# A nanobody against a penicillin-binding protein domain

A proline, its rigid ring set in a loop between a threonine and a leucine, marks the site where this nanobody meets its target, a penicillin-binding protein transpeptidase domain-containing protein from Enterobacteriaceae. The structures and binding effects described here, however plausible, are computed rather than measured.

Target sequence: MLYQSYPQAERAVPARAAYMTLWTMQQVVQRGTGRQLGAKYPGLHLAGKTGTTNNNVDTWFAGIDGSQVTITWVGRDNNQPTKLYGASGAMSIYQRYLANQTPTPLVLTVPEDVVDMGVDSNGNFVCSGGMRSLPVWTTQPDALCRQGEMMQQQQLQQQEAKNPFNQSGQQQQQQQQQQQQQPPKQQEKSDGVAGWIKDMFGSN

Starting nanobody: QVQLQESGGGLVQPGGSLRLSCAASGSISSFDAMGWYRQPPGKQREWVATITRRGTIDYADSVKGRFAISRDNAKNTVYLQMNDLKPEDTAVYYCNAQKLFNNSWGQGTQVTVSS

Numbering runs sequentially along each chain, not by an antibody scheme. Each trial makes one substitution in the best design so far and is judged against it.

## CDR2 facing the target's Pro105 and His45

Suppose serine is put in place of Thr50 in the binder's CDR2. What happens to binding?

Prediction: It probably weakens a great deal. Thr50 rests against the target's Pro105, whereas the serine variant has no reliable placement on the target. Serine keeps the hydroxyl but lacks the methyl group, which may be what suits the nonpolar proline ring.

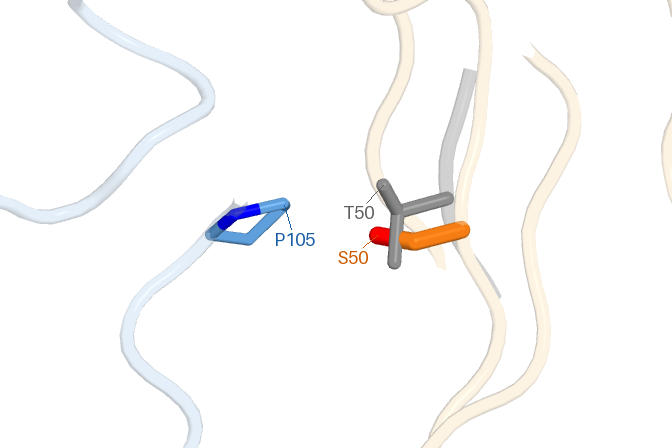
Serine in place of Thr50 near the target's Pro105, with the old side chain gray, the new one orange and target residues blue. Only one of the repeated predictions is pictured each time, with dashes for its possible hydrogen bonds; the discussion ignores those that don't recur across predictions.

Where does asparagine in place of Asp58, also in CDR2, land relative to the best design so far?

Prediction: Far below it. Asp58 lies against the target's Gly43 and His45 and hydrogen-bonds to the histidine. With asparagine, the complex becomes uncertain. The two side chains are nearly the same shape, so the negative charge probably matters here.

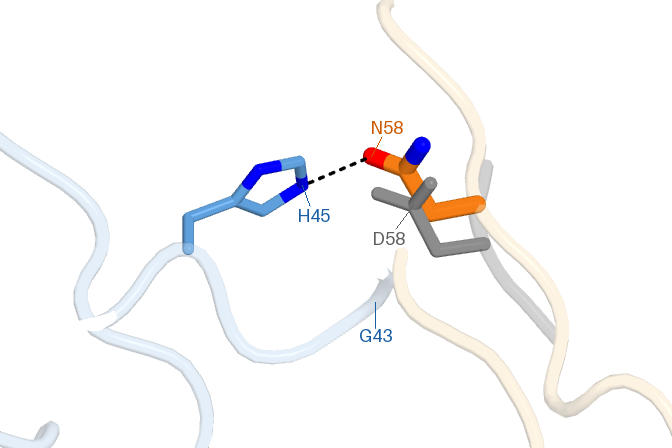
Asparagine in place of Asp58, with the target's Gly43 and His45.

## CDR3 along the target's Ile64 to Val69

Is there any binding benefit from aspartate in place of the binder's Phe101?

Prediction: None; it is a serious liability. The phenyl ring covers the target's Ile64, Gly66, Ser67, Gln68 and Val69, while the aspartate variant finds no convincing fit. A small, charged group is presumably a poor replacement for that broad nonpolar face.

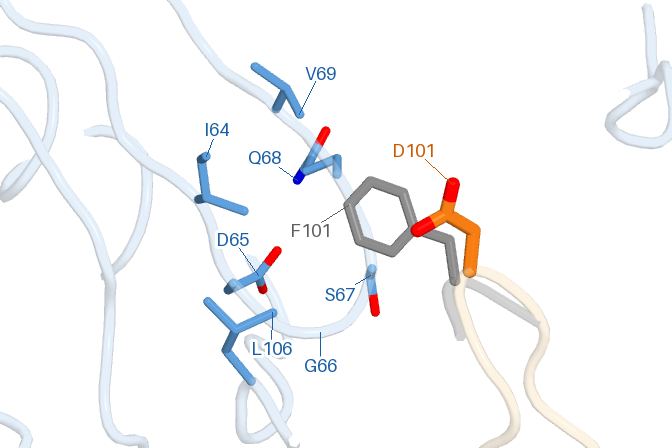
Aspartate in place of Phe101, overlaid on the earlier design's pose, with the target's Ile64 to Val69 and Leu106.

Does leucine in place of Phe101 impair binding?

Prediction: Yes, binding is impaired. Leucine is hydrophobic too, yet this variant cannot be positioned with confidence. The patch seems to need the ring's size or flatness as well. The starting design remains the best so far.

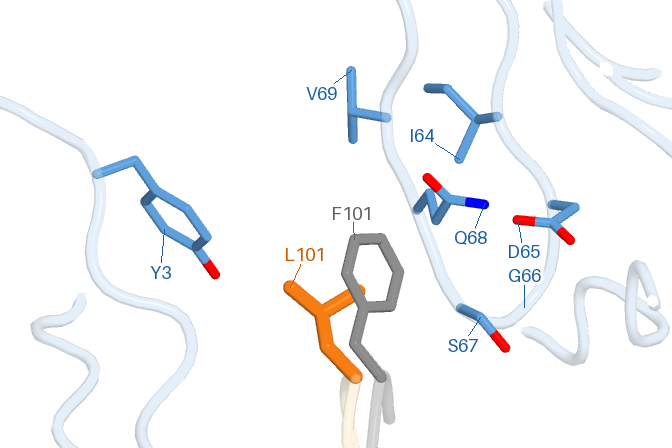
Leucine in place of Phe101, with the target's Tyr3 and Ile64 to Val69.

## CDR2 and CDR3 across the site

Does valine in place of Arg54 in CDR2 favour or disfavour binding?

Prediction: It favours binding. Arg54 only grazes the target's Val110, and valine makes no lasting contact. Elsewhere, the binder's Trp105 comes to rest on the target's Thr102, while the binder's Asp58 leaves Gly43. These changes do not clearly explain the gain. Val54 is carried forward.

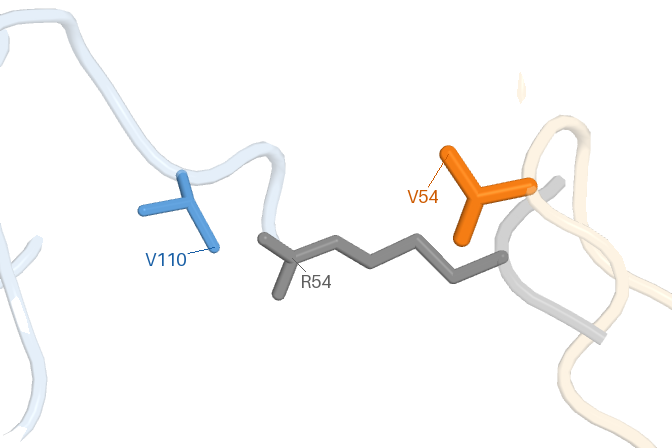
Valine in place of Arg54, with the target's Val110.

How does predicted affinity change with histidine in place of Asn103 in CDR3?

Prediction: It rises. In the best design so far, Asn103 hydrogen-bonds to the target's Ser67. Histidine keeps that bond, makes another to the backbone of Gly66 and leans on Thr104, although the binder's Trp105 loses touch with the target's Thr102 and Thr104. A ring that can both hydrogen-bond and pack plausibly links the two target loops better. His103 joins Val54 in the design carried forward.

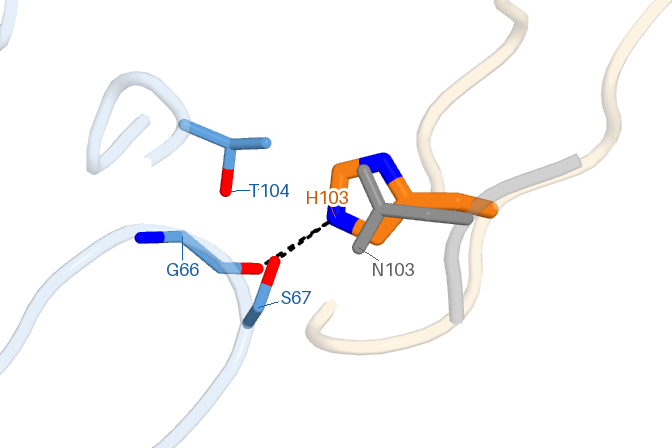
Histidine in place of Asn103, with the target's Gly66, Ser67 and Thr104.

Suppose valine goes in place of Phe101 in CDR3. What becomes of binding?

Prediction: It likely weakens sharply. The ring now sits on the target's Ser67, Gln68 and Val69, and with valine no dependable binding arrangement emerges. This short side chain probably cannot span the same surface.

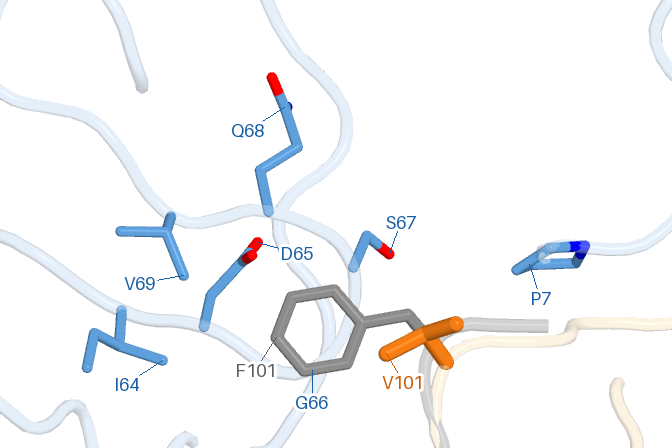
Valine in place of Phe101, with the target's Pro7 and Ile64 to Val69.

Where does glutamate in place of Asp58 in CDR2 stand against the best design so far?

Prediction: On par. Like aspartate, glutamate touches and hydrogen-bonds to the target's His45. Taken with the asparagine trial, this suggests that the carboxylate matters more than the length of its stalk. Asp58 stays.

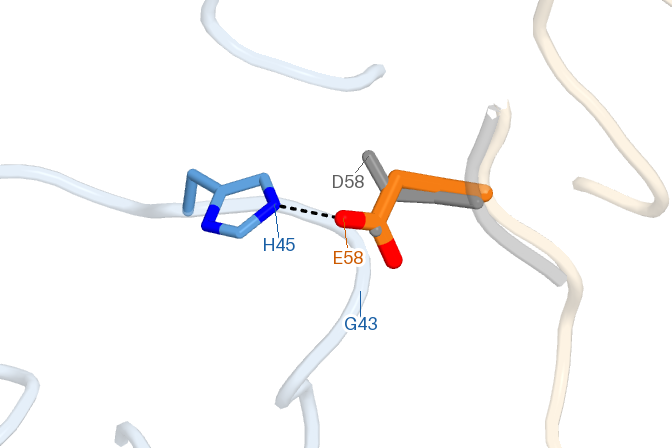
Glutamate in place of Asp58, with the target's Gly43 and His45.

## CDR3 and the neighbouring target loops

Does binding gain anything from arginine in place of the binder's Gln98?

Prediction: No, it suffers badly. Gln98 hydrogen-bonds to the target's backbone at both Gly66 and Pro105, while the arginine variant has no trustworthy pose. Arginine can donate hydrogen bonds too, but it may be too long, or its charge unwelcome, between these loops.

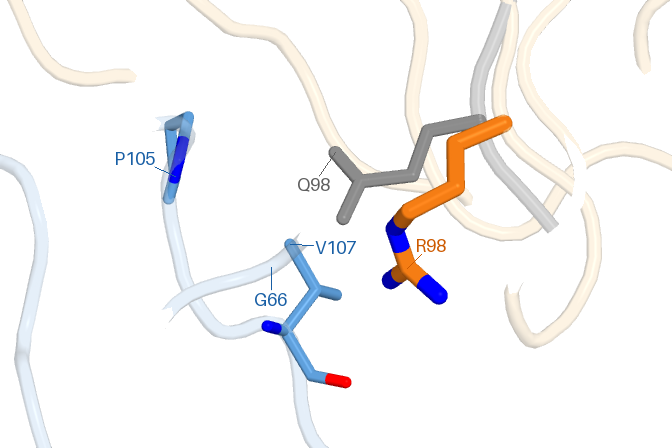
Arginine in place of Gln98, overlaid on the earlier design's pose, with the target's Gly66, Pro105 and Val107.

Is binding harmed by threonine in place of the binder's Asn102?

Prediction: No; binding is left about as it is. Asn102 just brushes the target's Pro7, and threonine has no persistent partner, so there is apparently little to lose. Asn102 is retained.

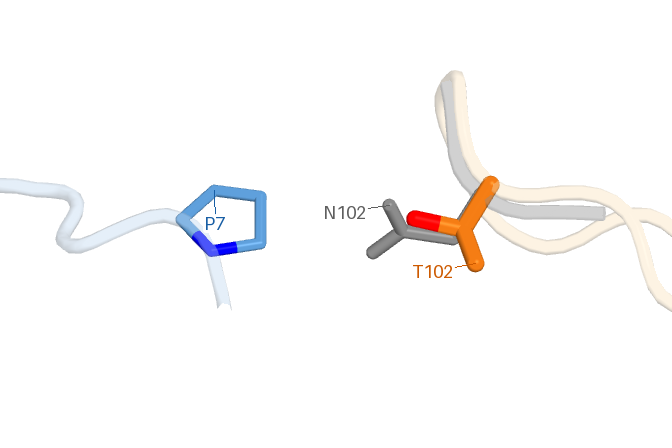
Threonine in place of Asn102, with the target's Pro7.

Does threonine in place of the binder's His103 help or hinder binding?

Prediction: It strongly hinders binding. Histidine engages the target's Gly66, Ser67 and Thr104, but with threonine the binder's position is unresolved. Both histidine and asparagine carry polar groups farther from the backbone, so threonine may fall short.

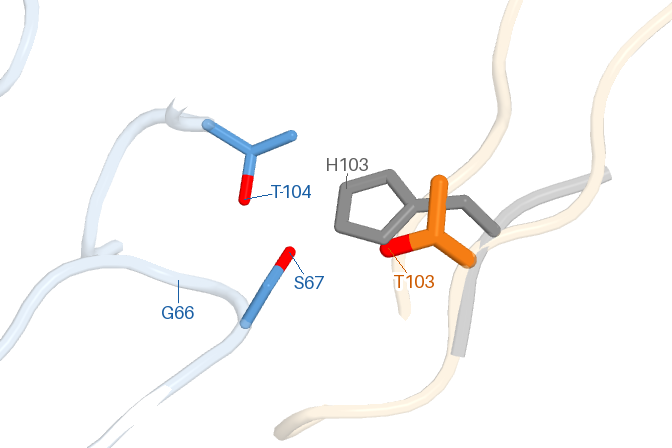
Threonine in place of His103, with the target's Gly66, Ser67 and Thr104.

## The three CDRs, from Thr109 to Ser67 on the target

What does serine in place of Arg53 in CDR2 do to predicted affinity?

Prediction: It falls steeply. Arg53 only skims the target's Thr109, and serine holds no contact. Yet the binder shifts, its Thr52 leaving the target's Val107 and its Phe101 leaving Val69. Arginine may support the pose indirectly, since its own contact explains little.

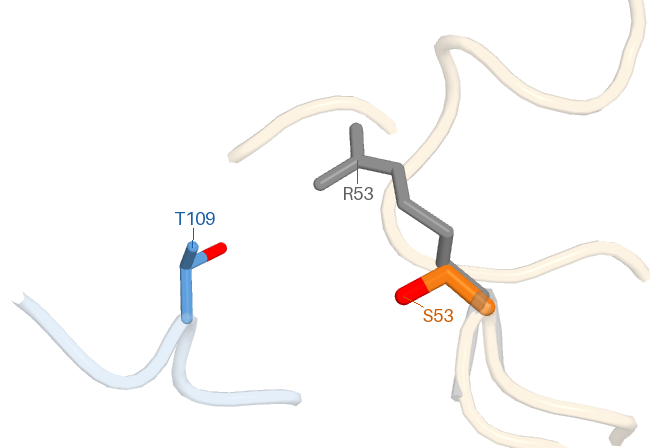
Serine in place of Arg53, with the target's Thr109.

Suppose isoleucine is introduced in place of Phe101 in CDR3. How does binding respond?

Prediction: It probably becomes much weaker. Where phenylalanine lies against the target's Ser67, Gln68 and Val69, isoleucine scarcely reaches Gly66 and Ser67. A branched chain again seems unable to stand in for a flat ring.

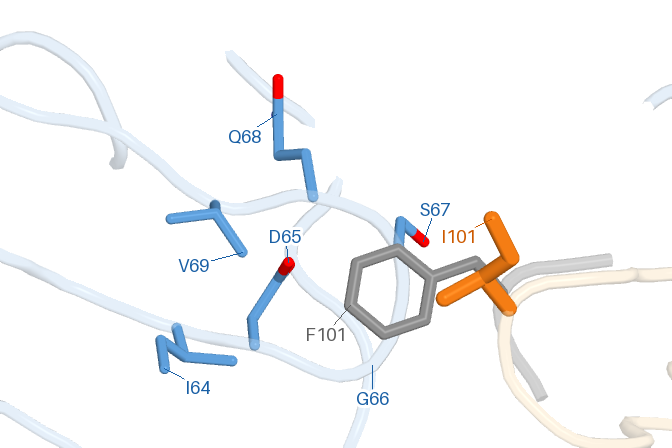
Isoleucine in place of Phe101, with the target's Ile64 to Val69.

Where does tyrosine in place of Arg53 in CDR2 land relative to the best design so far?

Prediction: Far beneath it. Arginine's light touch on the target's Thr109 gives way to an ill-defined complex. A small and a bulky replacement both do poorly, hinting at a role for arginine's charge or flexibility that the contacts do not reveal.

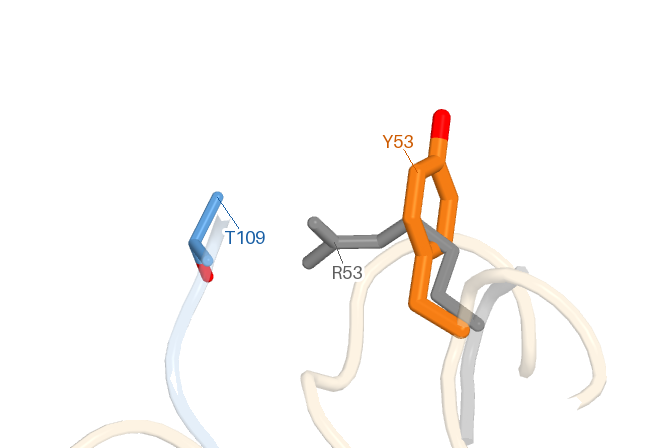
Tyrosine in place of Arg53, overlaid on the earlier design's pose, with the target's Thr109.

Is there a binding benefit from methionine in place of Asp32 in CDR1?

Prediction: None; the cost is large. Asp32 hydrogen-bonds to the target's Thr109 in the starting design, but now only grazes it and Val107. The methionine variant yields no credible placement. Such faint contacts leave the loss unexplained, though a short polar side chain may suit this spot.

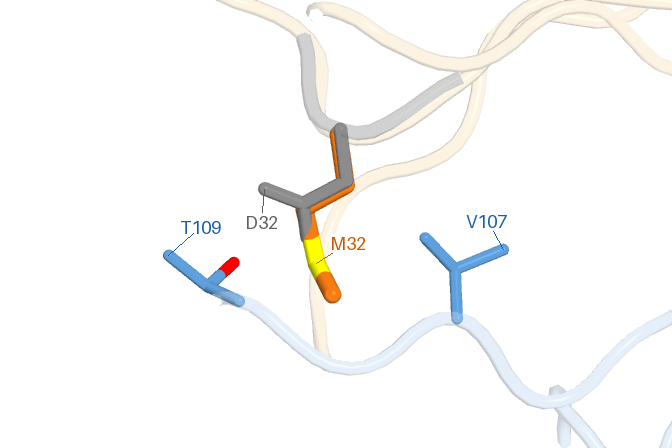
Methionine in place of Asp32, overlaid on the earlier design's pose, with the target's Val107 and Thr109.

Does leucine in place of Phe101 impair binding now that Val54 and His103 are present?

Prediction: Yes, severely. Leucine keeps contact with the target's Ser67 but gives up Gln68 and Val69, consistent with a need for the ring's wider coverage.

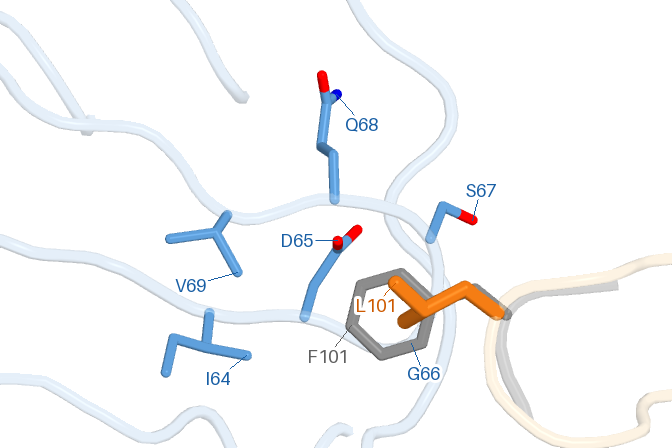
Leucine in place of Phe101, with the target's Ile64 to Val69.

## The whole interface

The best design overall has valine in place of Arg54 and histidine in place of Asn103. It is predicted to bind far better than the start, with moderate confidence in the modelled interface.

Final nanobody: QVQLQESGGGLVQPGGSLRLSCAASGSISSFDAMGWYRQPPGKQREWVATITRVGTIDYADSVKGRFAISRDNAKNTVYLQMNDLKPEDTAVYYCNAQKLFNHSWGQGTQVTVSS

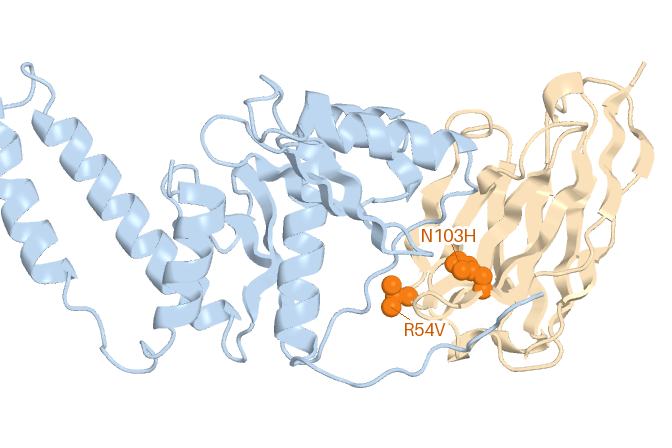
The final complex, with the target pale blue, the binder pale orange and side chains that differ from the start as orange spheres.

Along the target's Gly66 to Val69, the predictions favour a broad aromatic ring at binder position 101, glutamine at 98 to bridge the backbone of Gly66 and Pro105, and histidine at 103 to join Gly66 and Ser67 to Thr104. Opposite the target's His45, they favour a carboxylate at binder position 58, either aspartate or glutamate.

The rest of the modelled interface comes from binder residues these trials leave untested. Tyr37, Gln44 and Arg45 meet the target's Asn100 to Thr104 stretch, Trp47 covers Gly43, Leu44 and Pro105, and Thr52 rests on Val107.

Elsewhere on the binder, the predictions prefer valine to arginine at 54 and accept asparagine or threonine at 102. They argue against aliphatic or acidic side chains at 101, a neutral amide at 58, arginine at 98 and threonine at 103. They also favour keeping Thr50, Asp32 and Arg53, however little these touch the target in the final model.